# Fitting a helical minibinder to HypA

The starting design is an 87-residue minibinder that rests its second and third helices, and the loop between them, against the hydrogenase maturation factor HypA from Candidatus Methanosuratincola.

The target sequence is: MHEFSLATSLIDYVSEVAKKNGIAKVRELHLEVGDMTHIDPRQLRFCIKIAGQNTVAQGSRVYIKRRSPVLKCLGCGASSKLKRGKSISDYSMTCPACGSEDVELEGGRELLLKRIKGVKKEDPGEKFTS

The starting design is: GRRRKIEELIREIEELQEEIKNADPNDEEEIKRIKDKFAEIFHEFAKLKGEDLPPVKPPKSEDNKKFLKMALRFLDFMLEQLKKELQ

A model of the two together, with the target as the first chain:
Amino acid sequence: MHEFSLATSLIDYVSEVAKKNGIAKVRELHLEVGDMTHIDPRQLRFCIKIAGQNTVAQGSRVYIKRRSPVLKCLGCGASSKLKRGKSISDYSMTCPACGSEDVELEGGRELLLKRIKGVKKEDPGEKFTS
Amino acid sequence: GRRRKIEELIREIEELQEEIKNADPNDEEEIKRIKDKFAEIFHEFAKLKGEDLPPVKPPKSEDNKKFLKMALRFLDFMLEQLKKELQ
């Protein structure tokens, strides 16, 4: 997945949502990005800022929460967190609690727009003579 | 210095815009070269803006026409920002 294409699609979606909901300006975008997506949060944020120019999202703050996967043991039910930034190949694929090799990764693949904060359009009409 | 780097990047952007304008979307070798050059330009622009990004990989796209449109959108923005910074 490419940060450029994702940023463009996100801004198009945000612009459509803003139009449908009467949002005049988007102030904040809140994303969750899983470590297993292999998306670089710094590059994604920068691409979003570029793609958002001349849209309702211009100048918005972009918050990215990274999500790490959890190693789930199917043998004993224990869960263990993988450290952020480690390659999955660096981890033993055995349960640290019981030694079972019957484990799986849960989570860490998120790519979600969690929240859009903005200012709604005001429709004041022409109250003043010019 | 900085002004010289900006002027050089502006020229590279304008050259790539012209290449895209004349590009054949079916020429995969030309599209790959444009993608590589785009990634280089984006990386240099990010460095000028103070972003410490890892090496930027060329965009991957299944639709070359969509890629060319997206690239022009990014190049237009970068060019506008660089020209404003010069004065």

Binder residues F38, F42, M70 and F74 gather around the target's F4, while F45, A46, K49, E51 and L53 surround the target's F46. On helix 3, F77 lies against the target's I50 and Q53, and R73 forms a salt bridge with the target's D12.

Nothing here has been tested at the bench: all structures and changes in binding are predictions. Substitutions always refer to the binder, and each design is built from, and compared with, the running best.

## The face of helix 2

What does F38→L do? It is predicted to be deleterious. F38 sits against the target's F4, and with leucine there the binder has no reliable placement. Leucine is still hydrophobic, but may be a poor stand-in for a broad, flat ring.

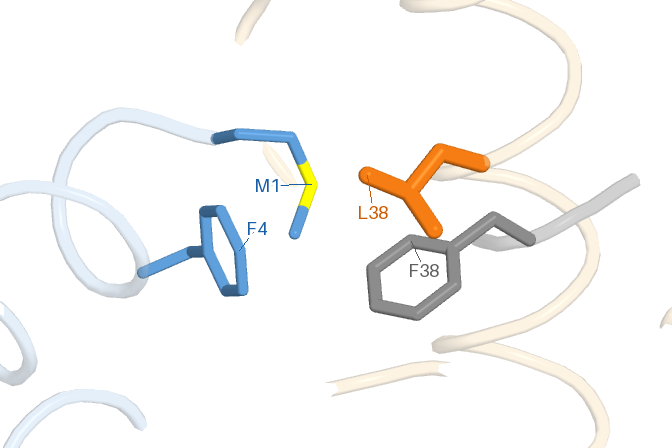
F38→L beside the target's M1 and F4, with the old side chain in gray, the new in orange and target residues in blue. These views use one predicted model apiece and draw its polar contacts as dashes; the discussion ignores those that don't recur across predictions.

How about F45→Y + K66→E? This design is expected to be a stronger binder and becomes the running best. Tyrosine keeps the contact with the target's F46 and also reaches its I50, while position 66, on helix 3, has no lasting target contact before or after. The wider hydrophobic contact is a plausible cause, but the charge reversal could contribute too. Both substitutions carry forward.

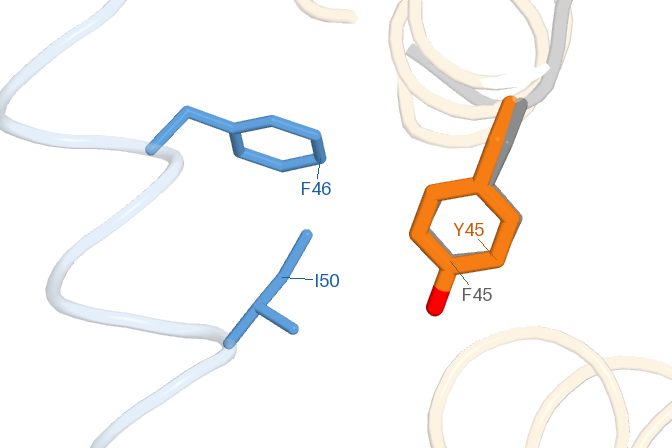
F45→Y with the target's F46 and I50.

## The loop and its flanking helices

What happens with E51→R + F77→W? The pair is predicted to be strongly deleterious. Loop residue E51 touches the target's F46, and F77 meets its I50 and Q53, but the new design has no dependable binding arrangement. Either the reversed charge or the bulkier ring could be responsible.

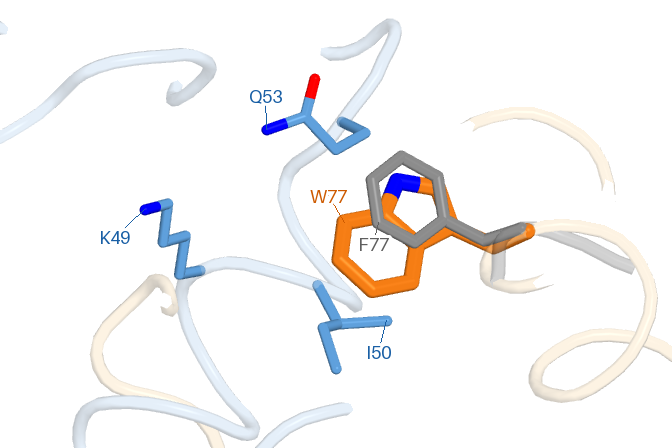
F77→W, laid onto the earlier design's pose, with the target's K49, I50 and Q53.

And E51→P on its own? A weaker binder is expected. Proline still touches the target's F46, yet the running best's backbone hydrogen bond from K60 to the target's M1 disappears, as does F74's contact with the target's T8. Proline restricts the backbone, so it may reshape the loop and shift distant contacts.

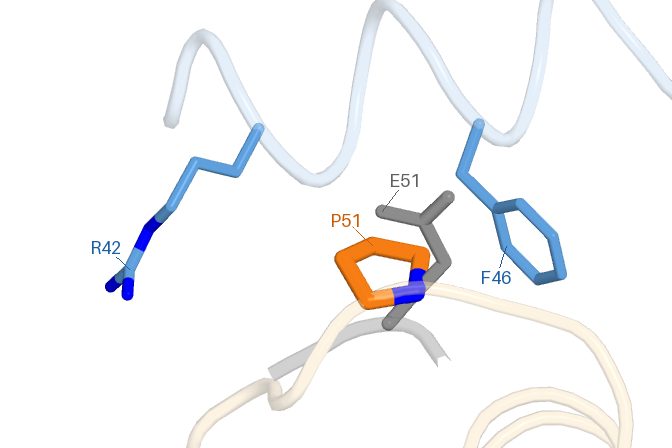
E51→P near the target's R42 and F46.

What follows from Y45→A? This is predicted to be highly deleterious. The tyrosine spans the target's F46 and I50, and with only a methyl group in its place, no trustworthy pose emerges. That suggests the ring supplies important cover for this hydrophobic patch.

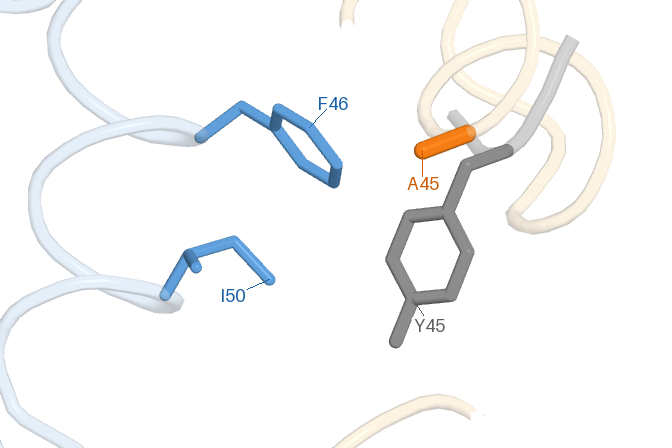
Y45→A with the target's F46 and I50.

How does M70→Q fare? The design is expected to be a weaker binder. In the running best, methionine nestles against the target's M1, F4 and T8, whereas glutamine only grazes F4, S5 and S9. Binder P54 gains a backbone hydrogen bond to the target's Q43 and binder F67 reaches F4, but F42 loses the target's F4 and I50, and the K60 hydrogen bond goes. A polar amide probably suits this greasy spot poorly.

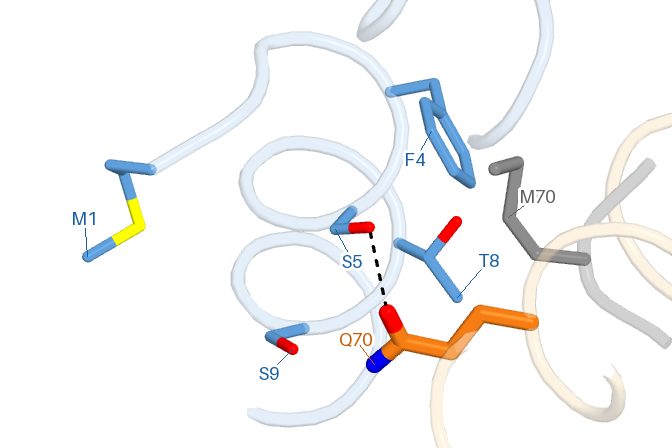
M70→Q among the target's M1, F4, S5, T8 and S9.

What comes of E51→L + R73→H? A much weaker binder is expected. Leucine keeps the contact with the target's F46. Histidine gives up arginine's contacts with the target's T8 and D12, and instead hydrogen-bonds to the backbone of its I50. Binder Y45, P59 and F74 also lose the target's I50, M1 and T8, respectively. The interface seems to shift, though this design cannot tell us which substitution moves it.

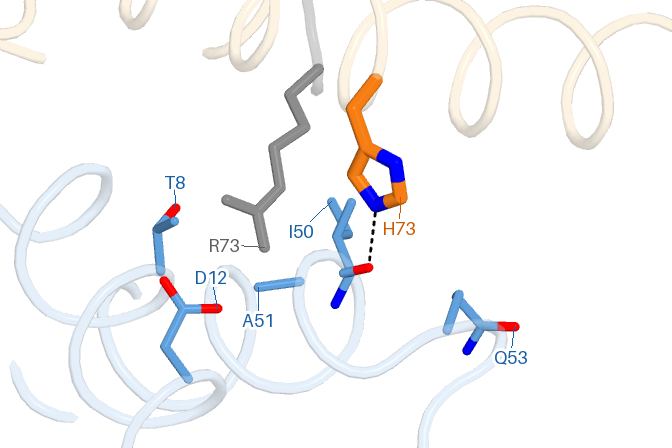
R73→H with the target's T8, D12, I50, A51 and Q53.

What about F38→S + K60→W? Together they are predicted to be severely deleterious, and the binder's position becomes uncertain. Serine removes a ring from beside the target's F4, while tryptophan adds bulk where the loop's backbone bonds to the target's M1. The loss of F38 is a reasonable suspect, given the leucine result, but is not isolated here.

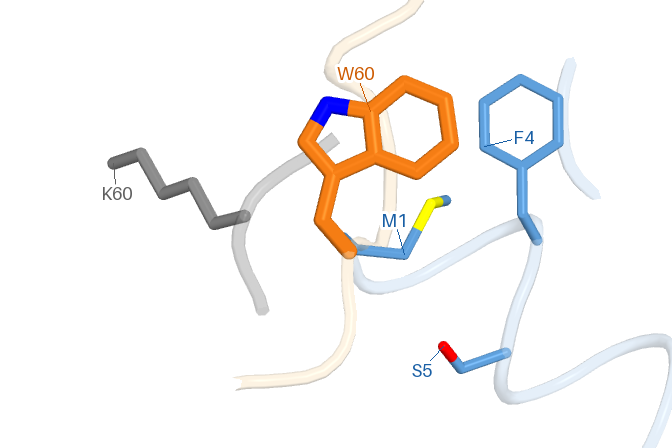
K60→W, laid onto the earlier design's pose, with the target's M1, F4 and S5.

Where does A46→G + P54→K lead? To a design expected to be a far weaker binder, with no convincing docked structure. Binder A46, on helix 2, touches the target's F46, and loop residue P54 brushes the target's D40. Both substitutions free up the backbone, so a looser helix or loop is a possible explanation.

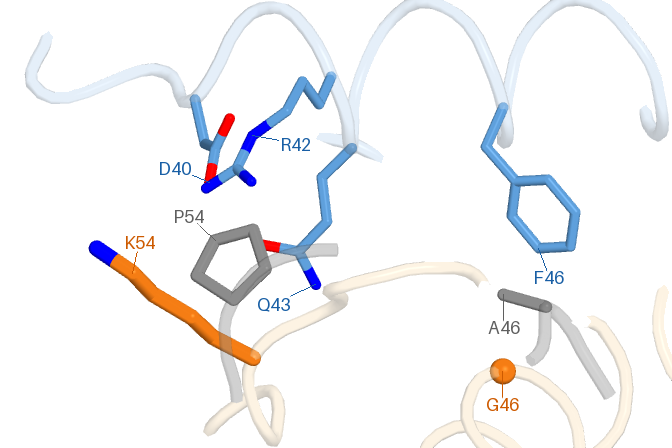
P54→K and A46→G with the target's D40, R42, Q43 and F46.

## Along helix 3

What is the effect of F77→L? It is predicted to be strongly beneficial, and this design becomes the running best. Leucine keeps the target's I50 and Q53, adds its A51, and comes with a backbone hydrogen bond to Q53. Binder M78 now reaches I50 too, although K60's hydrogen bond to the target's M1 is lost. The smaller side chain appears to let helix 3 settle more snugly.

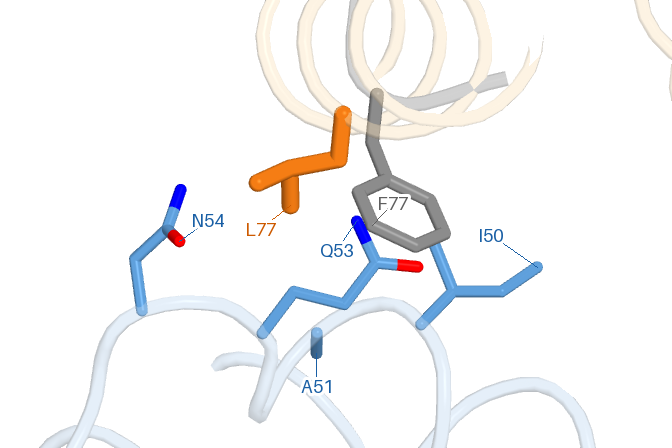
F77→L with the target's I50, A51, Q53 and N54.

How does the design respond to R73→Y + L77→Y? It is expected to be a much weaker binder. Y73 trades the target's T8 and D12 for contact with its A51, including a hydrogen bond to that residue's backbone. Y77 keeps I50 and Q53 but loses A51 and the hydrogen bond to Q53. Binder Y45 and M78 also leave the target's I50, and L53 leaves its F46. The new rings may crowd this edge, though their effects cannot be separated.

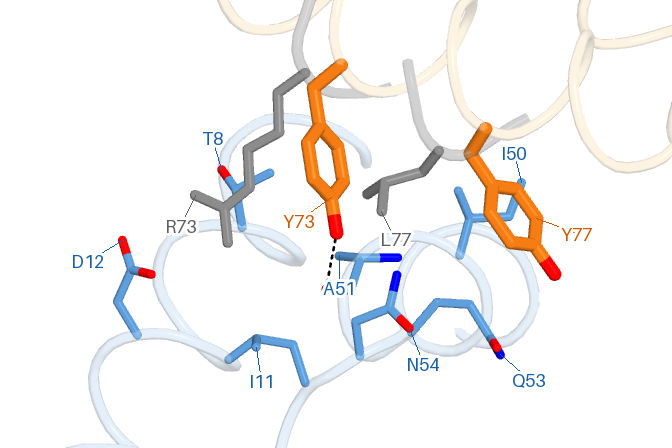
L77→Y and R73→Y with the target's T8, I11, D12, I50, A51, Q53 and N54.

## Facing the target's F46

What does A46→V bring? The substitution is predicted to be deleterious. Valine touches the target's F46 just as alanine does, but binder L53 loses its own contact with that ring. The branched side chain may take up room that its neighbors need, and it is generally less comfortable in a helix.

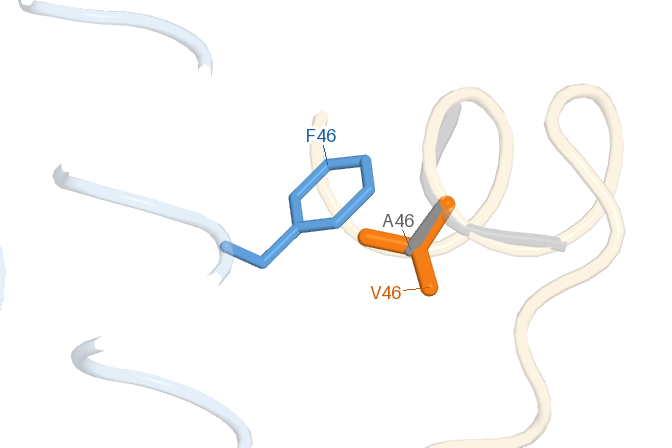
Binder A46→V against the target's F46.

And A46→L? Here a far weaker binder is expected. Leucine meets the target's F46, but binder F42 and L53 both lose it. Since leucine suits helices well, crowding is the likelier explanation.

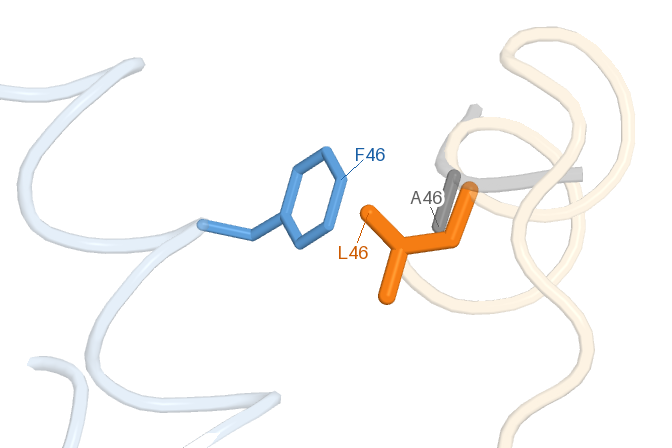
Binder A46→L against the target's F46.

What of A46→I + F67→M? This pair is predicted to be deleterious. Isoleucine still contacts the target's F46, and position 67, on helix 3, has no consistent target contact either way. Binder F74 picks up the target's A51, but L77 loses its hydrogen bond to the target's Q53. The result fits a shortage of space at binder position 46, although M67 may share the responsibility.

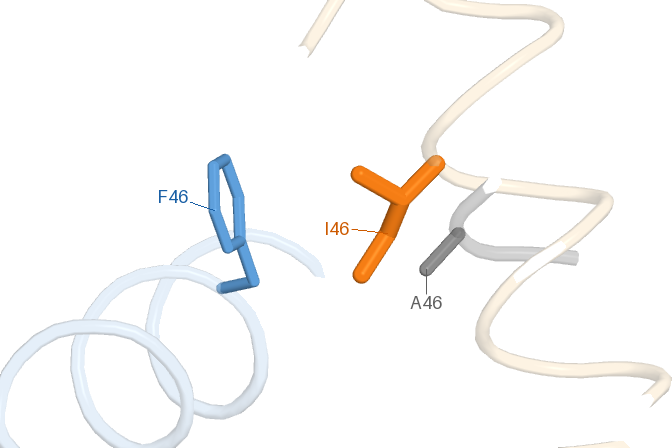
Binder A46→I against the target's F46.

## The target's first helix

What does R73→H do alone? It is predicted to be neutral, and the running best keeps its arginine. Histidine makes no persistent target contact, so the salt bridge to the target's D12 goes, along with the contacts that R73 and F74 make with its T8. Water may compete effectively for that charge pair. The result also casts suspicion on E51→L in the earlier pairing, though that design still had F77.

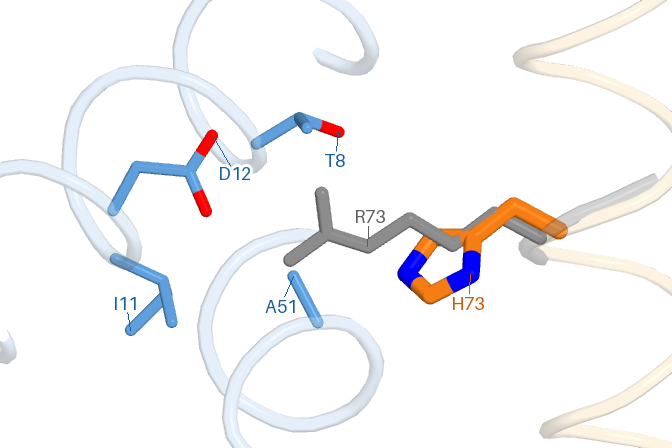
R73→H with the target's T8, I11, D12 and A51.

How does F38→M compare? It is expected to give a much weaker binder. Methionine still touches the target's F4, but binder P59 loses F4 and F74 loses the target's T8. The loop gains hydrogen bonds from P54 to the target's Q43 and from E62 to its S5, and V56 meets its M1. These contacts do not clearly explain so large a drop; perhaps a flexible chain cannot brace the site as a ring does.

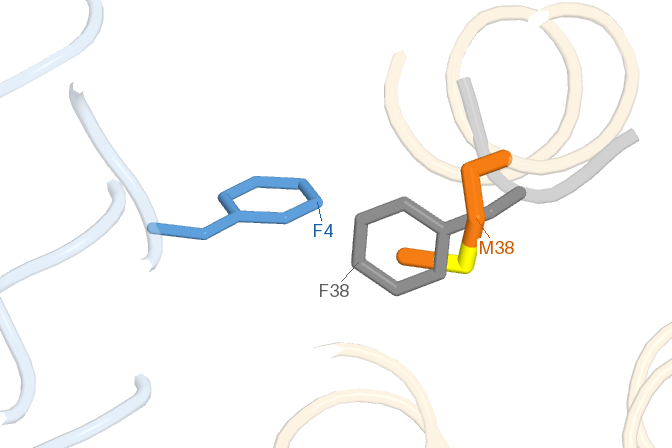
F38→M beside the target's F4.

## What this target wants

The best design overall carries F45→Y + K66→E + F77→L. It has a confidently modelled interface and is expected to be a much stronger binder than the start.

Its sequence is: GRRRKIEELIREIEELQEEIKNADPNDEEEIKRIKDKFAEIFHEYAKLKGEDLPPVKPPKSEDNKEFLKMALRFLDLMLEQLKKELQ

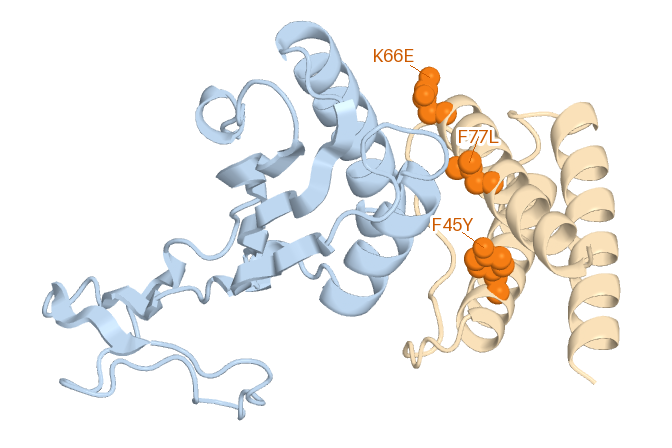
The whole final complex, with the target in pale blue, the binder in pale orange and side chains that differ from the start as orange spheres.

The predictions favor close hydrophobic cover of the target's F4, F46 and I50. Around F4, that means phenylalanine at binder position 38 and methionine at 70. Binder F42 and F74 bridge the target's F4, C47 and I50, though neither is varied here. Across the target's F46 and I50, the favored combination is an aromatic ring at binder position 45, a small alanine at 46 and a compact leucine at 77. In the loop, no tested replacement for E51 is favored, while R73's salt bridge looks dispensable.

The predictions argue against removing the rings at binder positions 38 and 45, putting a polar amide at 70, enlarging 46, introducing proline at 51 or returning an aromatic ring to 77. New hydrogen bonds appear in several designs predicted to bind more weakly, so the fit of the hydrophobic side chains looks like the better guide.